# Side-chain swaps in a minibinder against YusO

The target was the putative HTH-type transcriptional regulator YusO from Corynebacterium endometrii.

Target sequence: MHKTKGGKMDNVAEGRRQWAKHNGQESADILASVTSTIRLAQYFVSGGDKSLEPFGITFAQFELLTLLNYARRGYLPMSSIASRLQVPPPSLTHTVRKLEREGLLERTPDPQDKRSLRVSLTDQGTVLLSSATPAFNAFLASLELDSQARETLIEVSARLRGFEI

Starting binder: SKEEIIEKVIDTAIEFFETIEKVKGEDEEVAKELEKILKNFIKDVMKELSKGSKKVVEGLEKIIEKYEKKFQAALKKYKKKKKKKKKKKQ

All structures and effects on binding were computed predictions, not measurements.

## 1. I10V, M46L, E65A

The first mutant combined I10V, M46L and E65A and was predicted to leave binding about unchanged. Binder Val10 still lay against target Ser130, while Leu46 kept methionine's contacts with target Gln124 and Leu128 but not Val127. Position 65 had no stable target contact either way. The starting binder remained the template.

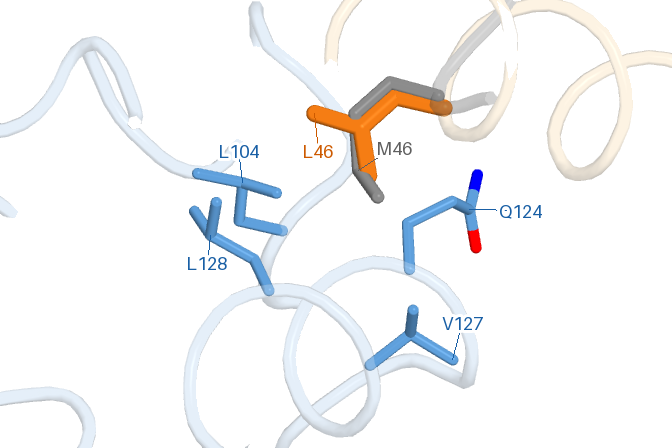
M46L beside target Leu104, Gln124, Val127 and Leu128, with the old side chain gray, the new orange and target residues blue. Throughout, dashed lines are the polar contacts of just the one model drawn; the text counts only contacts that most of the models share.

## 2. L49I, K86R

L49I with K86R gave a predicted loss. Binder Ile49 met target Gln124 and Val127 as leucine had, and position 86 stayed out of the interface, so the contacts did not explain the result.

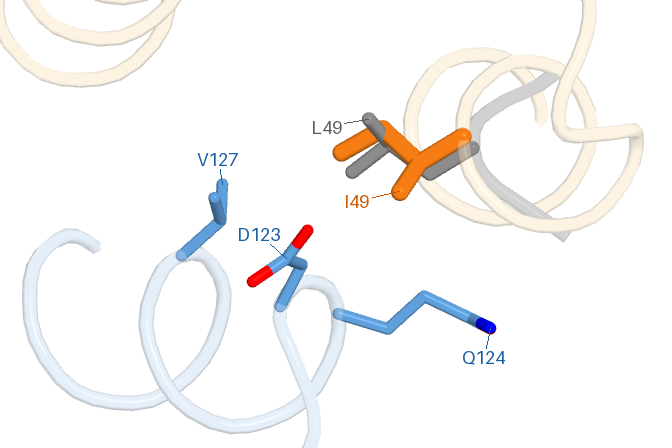
L49I beside target Asp123, Gln124 and Val127.

## 3. I10V, I42M, S50G

Together, I10V, I42M and S50G were predicted to improve binding. Binder Ile42 had rested on target Phe55; the longer, flexible methionine also reached Leu128 and Ser131, and binder Leu38 picked up Phe55. Contacts at positions 10 and 50 were unchanged, making Met42 a plausible but unproven cause. This mutant became the template.

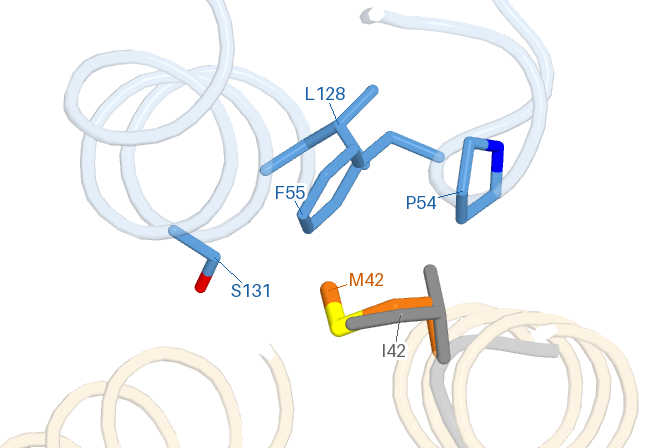
I42M near target Pro54, Phe55, Leu128 and Ser131.

## 4. I6V, E35K, L49I

Predicted binding held level with I6V, E35K and L49I, and none was kept. Binder Lys35 leaned more fully on target Pro54 than glutamate had, but Val6 still only grazed target Val127, and Ile49 kept the same partners.

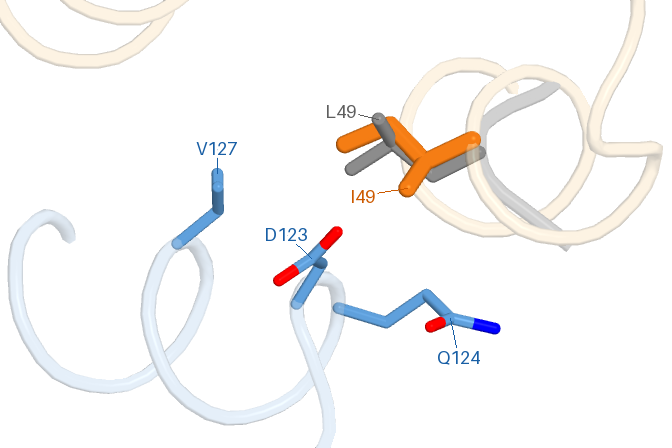
L49I with target Asp123, Gln124 and Val127.

## 5. V9L, V10A, I14V

V9L, V10A and I14V brought a large predicted loss. Where binder Val10 had sat against target Ser130, alanine merely brushed Ser130 and Ser131. Binder Val14 retained target Pro134, and Leu9 stayed marginal. Shrinking two side chains may have loosened the first helix's fit, despite new contacts from its Ile6 and Ala13.

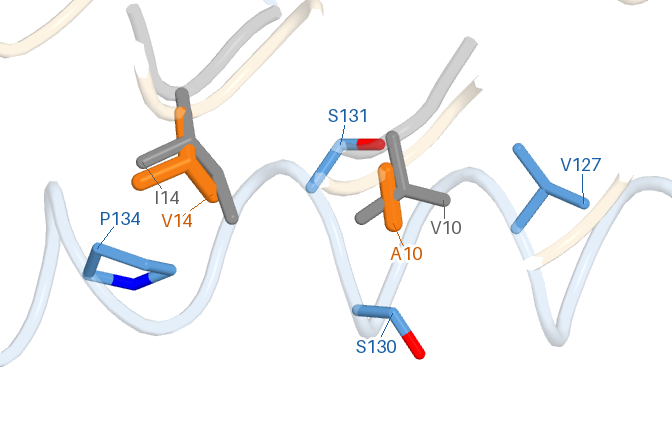
I14V and V10A along target Val127, Ser130, Ser131 and Pro134.

## 6. K2Y, F17Y, E35F

The swaps K2Y, F17Y and E35F were predicted to impair binding severely. Binder position 2 traded its salt bridge with target Asp123 for a hydrogen bond, and binder Lys39 lost its bridge to target Glu53. Tyr17 stayed on target Ala135 and Ala138, and Phe35 settled onto target Pro54. Lost charge pairing or a hydroxyl on the nonpolar alanine patch could have been responsible.

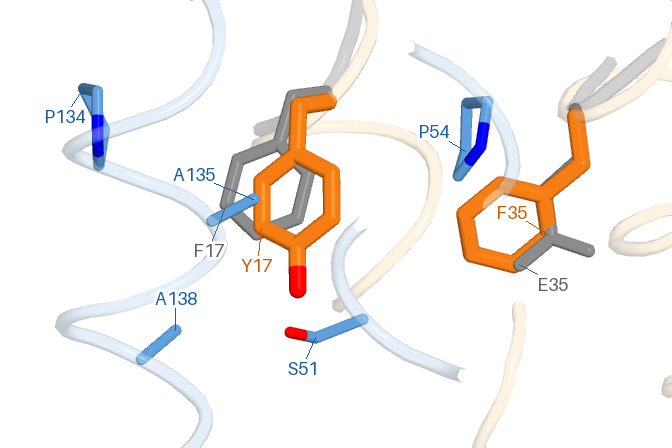
F17Y and E35F with target Ser51, Pro54, Pro134, Ala135 and Ala138.

## 7. A13T, F17A, M42E

Combining A13T, F17A and M42E caused a steep predicted loss. The binder could not be placed reliably, so its new contacts were unknown. It had given up the ring covering target Ala135 and Ala138 and carried a charge where methionine had met target Phe55 and Leu128, both plausibly costly.

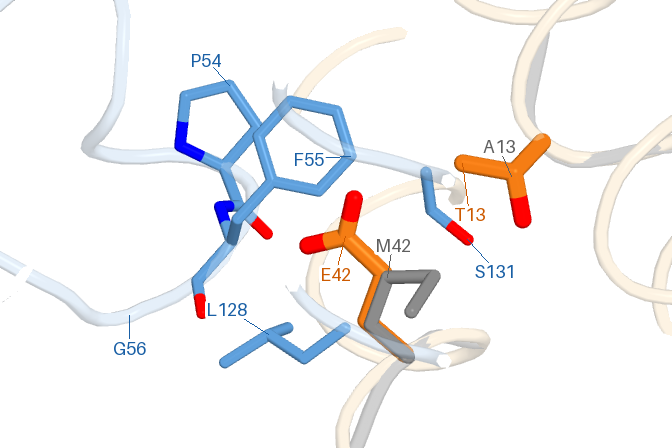
M42E and A13T, laid onto the template's pose, with target Pro54, Phe55, Gly56, Leu128 and Ser131.

## 8. V10H, M46Y

V10H plus M46Y was predicted to impair binding greatly, and no dependable arrangement emerged. Rigid, partly polar rings may have fitted poorly where valine had met target Ser130 and methionine had lain along target Gln124, Val127 and Leu128.

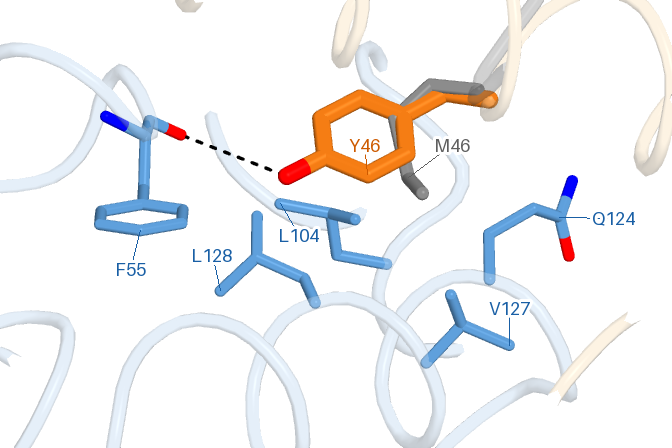
M46Y among target Phe55, Leu104, Gln124, Val127 and Leu128.

## 9. V10G, K39E

With V10G and K39E, the predicted loss was large. Binder Gly10 let go of target Ser130, and Glu39 kept target Pro54 but lost the salt bridge to Glu53. Glycine tends to destabilize helices, and an acid near Glu53 could be repelled; either might have contributed.

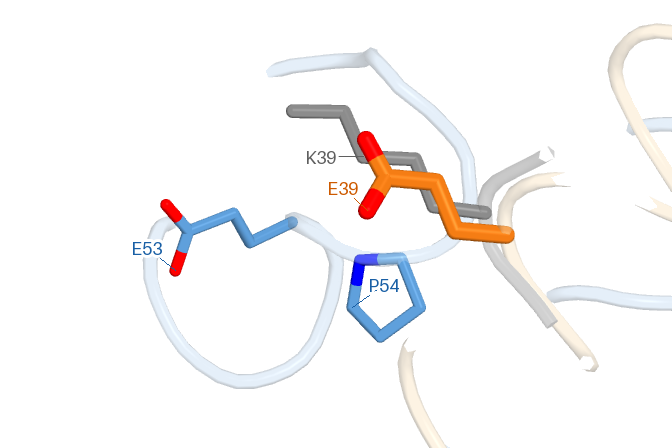
K39E beside target Glu53 and Pro54.

## 10. F17Q, M42H

The F17Q and M42H mutant showed a heavy predicted loss, and its placement was uncertain. Both swaps put polar groups where hydrophobic side chains had covered the target, at Ala135 and Ala138 and at Phe55 and Leu128, probably making burial less favorable.

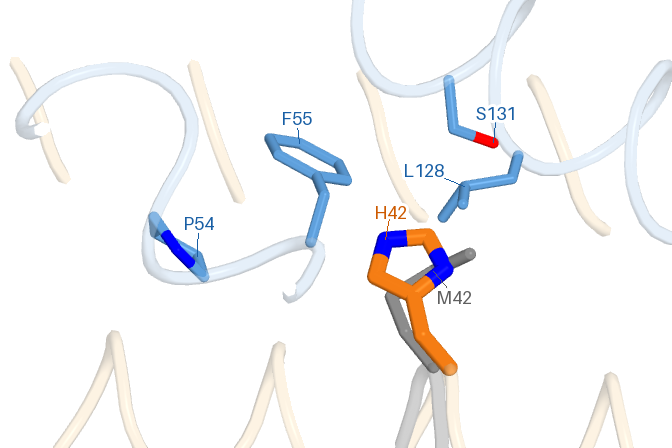
M42H near target Pro54, Phe55, Leu128 and Ser131.

## 11. I6L, L38A, M42E

I6L, L38A and M42E were predicted to impair binding sharply, again without a trustworthy complex. Binder Leu38 and Met42 had shared target Phe55, so trimming one and charging the other likely dismantled that nonpolar cluster.

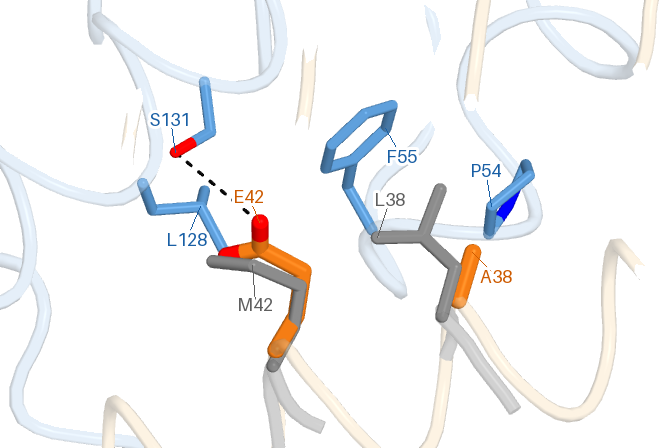
M42E and L38A with target Pro54, Phe55, Leu128 and Ser131.

## 12. I6L, M46L

Pairing I6L with M46L produced a predicted gain. Binder Leu6 pressed on target Val127, which isoleucine had only skimmed, and binder Val10 joined it. Leu46 exchanged Val127 for target Leu104 while keeping Gln124 and Leu128. M46L had been part of the neutral first mutant, hinting that Leu6 or the combination mattered. Both swaps entered the template.

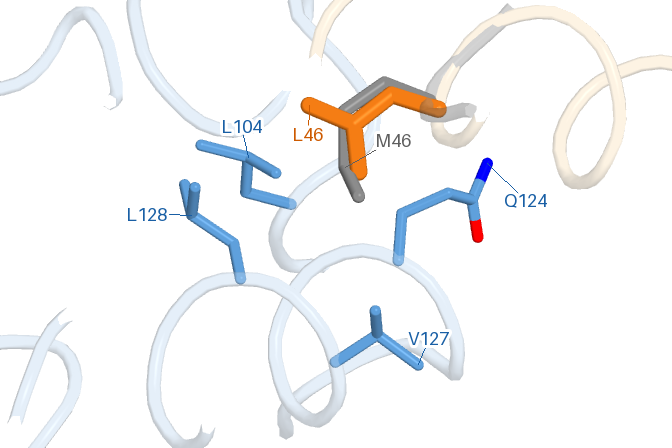
M46L among target Leu104, Gln124, Val127 and Leu128.

## 13. F17Y, L46A

F17Y and L46A were predicted to impair binding. The binder's ring left target Pro134 and Ala138 for Phe55, keeping Ala135, while binder Met42 lost Phe55. Ala46 reached only target Gln124, apparently too short for Leu104 and Leu128.

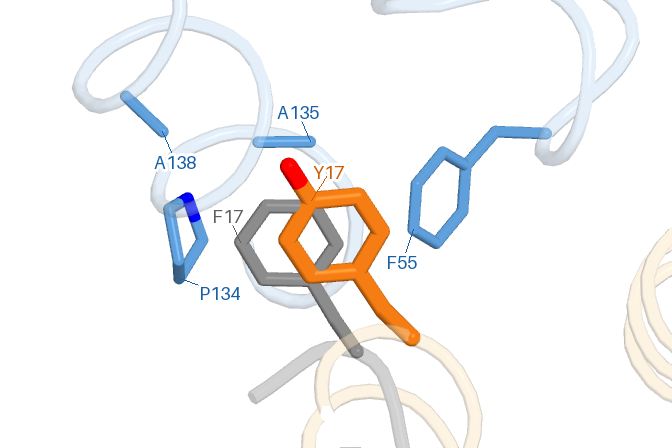
F17Y with target Phe55, Pro134, Ala135 and Ala138.

## 14. L38A, L46Q

For L38A with L46Q, a large loss was predicted. Binder Ala38 lost target Pro54. Gln46 hydrogen-bonded with target Gln124 but abandoned Leu104 and Leu128, and binder Phe17 shifted from target Ala135 and Ala138 to Pro54 and Phe55. The hydrogen bonds seemingly could not repay the lost nonpolar contact.

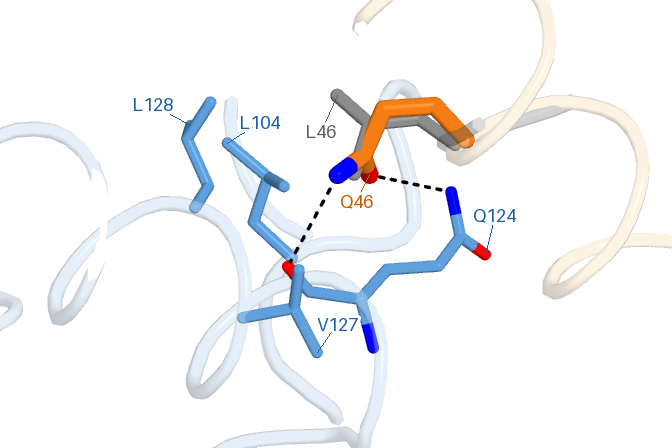
L46Q beside target Leu104, Gln124, Val127 and Leu128.

## 15. V9F, F17Y

Introducing V9F and F17Y was predicted to impair binding strongly. Binder Phe9 moved onto target Val127 while binder Val10 and Leu49 lost it, suggesting crowding. Tyr17 traded target Pro134 for Phe55. Every mutant carrying Tyr17 had fared worse, though always alongside other swaps.

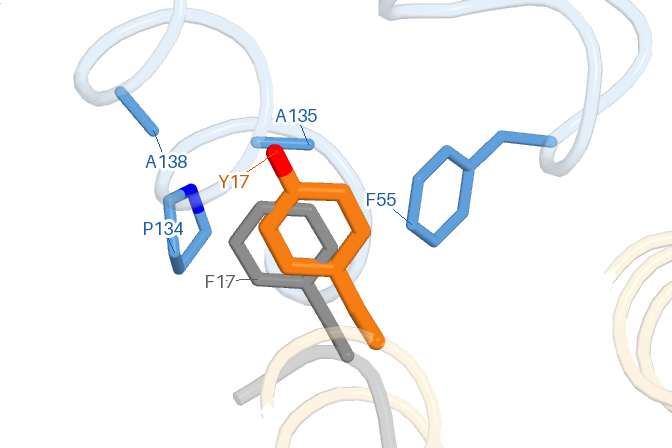
F17Y near target Phe55, Pro134, Ala135 and Ala138.

## 16. K39S, V45A

K39S and V45A yielded a predicted gain and were carried into the template. Binder Lys39 had by now been touching target Pro54 without its earlier salt bridge. Serine kept that contact and added a hydrogen bond to the proline's backbone, a possible source of the gain. Ala45 gave up a faint touch on target Val127; binder Leu46 shifted from target Leu104 to Val127, and binder Leu49 from Val127 to Asp123.

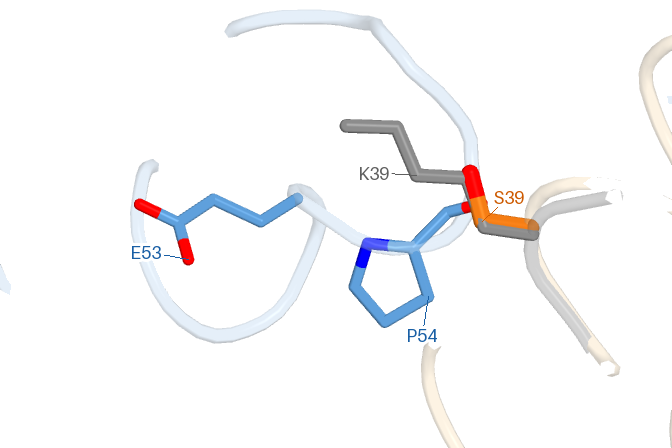
K39S beside target Glu53 and Pro54.

## 17. M42F, L46F

M42F with L46F led to a large predicted loss. Both rings kept their predecessors' partners, and Phe46 added target Leu104. However, binder Phe17 lost target Pro134 and Ala138, and binder Leu38 lost target Pro54. Extra bulk in the center may have pried the neighboring contacts apart.

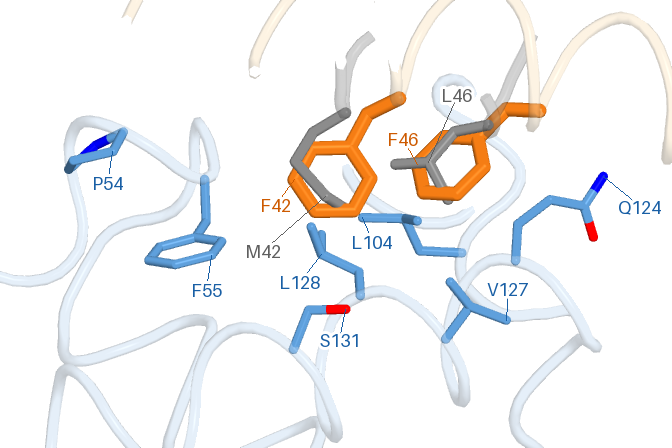
L46F and M42F among target Pro54, Phe55, Leu104, Gln124, Val127, Leu128 and Ser131.

## 18. K2I, L46H, G50D

K2I, L46H and G50D were predicted to impair binding substantially. Binder Ile2 forfeited the salt bridge to target Asp123. His46 left target Val127 and Leu128 for Gly103, Leu104 and a hydrogen bond to the Glu102 backbone, while Asp50 made only glancing contact. The lost charge pair and hydrophobic cover probably outweighed the additions.

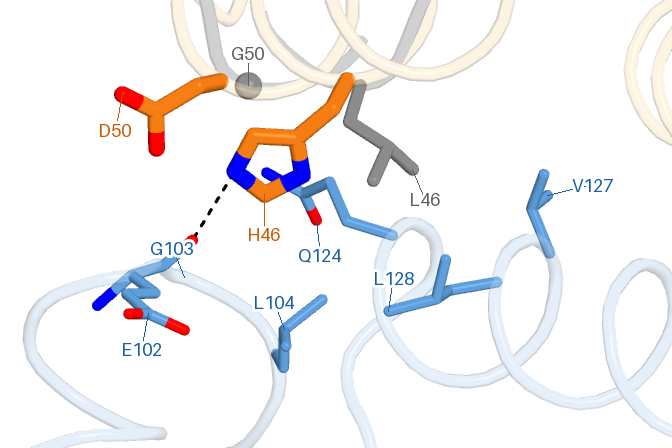
L46H and G50D with target Glu102, Gly103, Leu104, Gln124, Val127 and Leu128.

## Final design and what the predictions favored

Mutant 16 was the best overall, carrying I6L, V10 in place of Ile10, K39S, I42M, V45A, M46L and S50G. Its interface was confidently modelled, with a large predicted gain over the start.

Final binder: SKEEILEKVVDTAIEFFETIEKVKGEDEEVAKELEKILSNFMKDALKELGKGSKKVVEGLEKIIEKYEKKFQAALKKYKKKKKKKKKKKQ

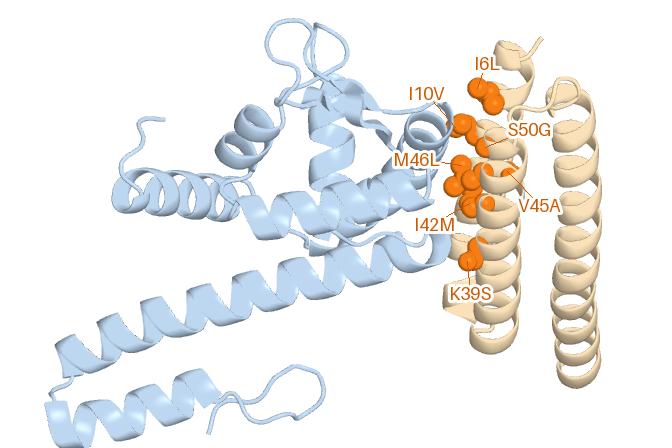
The final complex, with the target pale blue, the binder pale orange and side chains that differ from the start as orange spheres.

The predictions favored medium-sized hydrophobic side chains at the center: binder Met42 on target Phe55, Leu128 and Ser131, Leu46 on target Gln124, Val127 and Leu128, and Leu38 on target Pro54 and Phe55. Along the binder's first helix, they favored Leu6 and Val10 around target Val127, Ile14 on target Pro134, and Phe17 across target Pro134, Ala135 and Ala138. Binder Lys2 paired with target Asp123, Leu49 lay on target Asp123 and Gln124, and the small, polar Ser39 bonded to the backbone of target Pro54.

Because swaps always came in groups, individual preferences remained inferences. The predictions argued against polar, charged or aromatic residues at binder positions 42 and 46, against cutting 10, 38 or 46 down to very small side chains, and against replacing Phe17 or Lys2.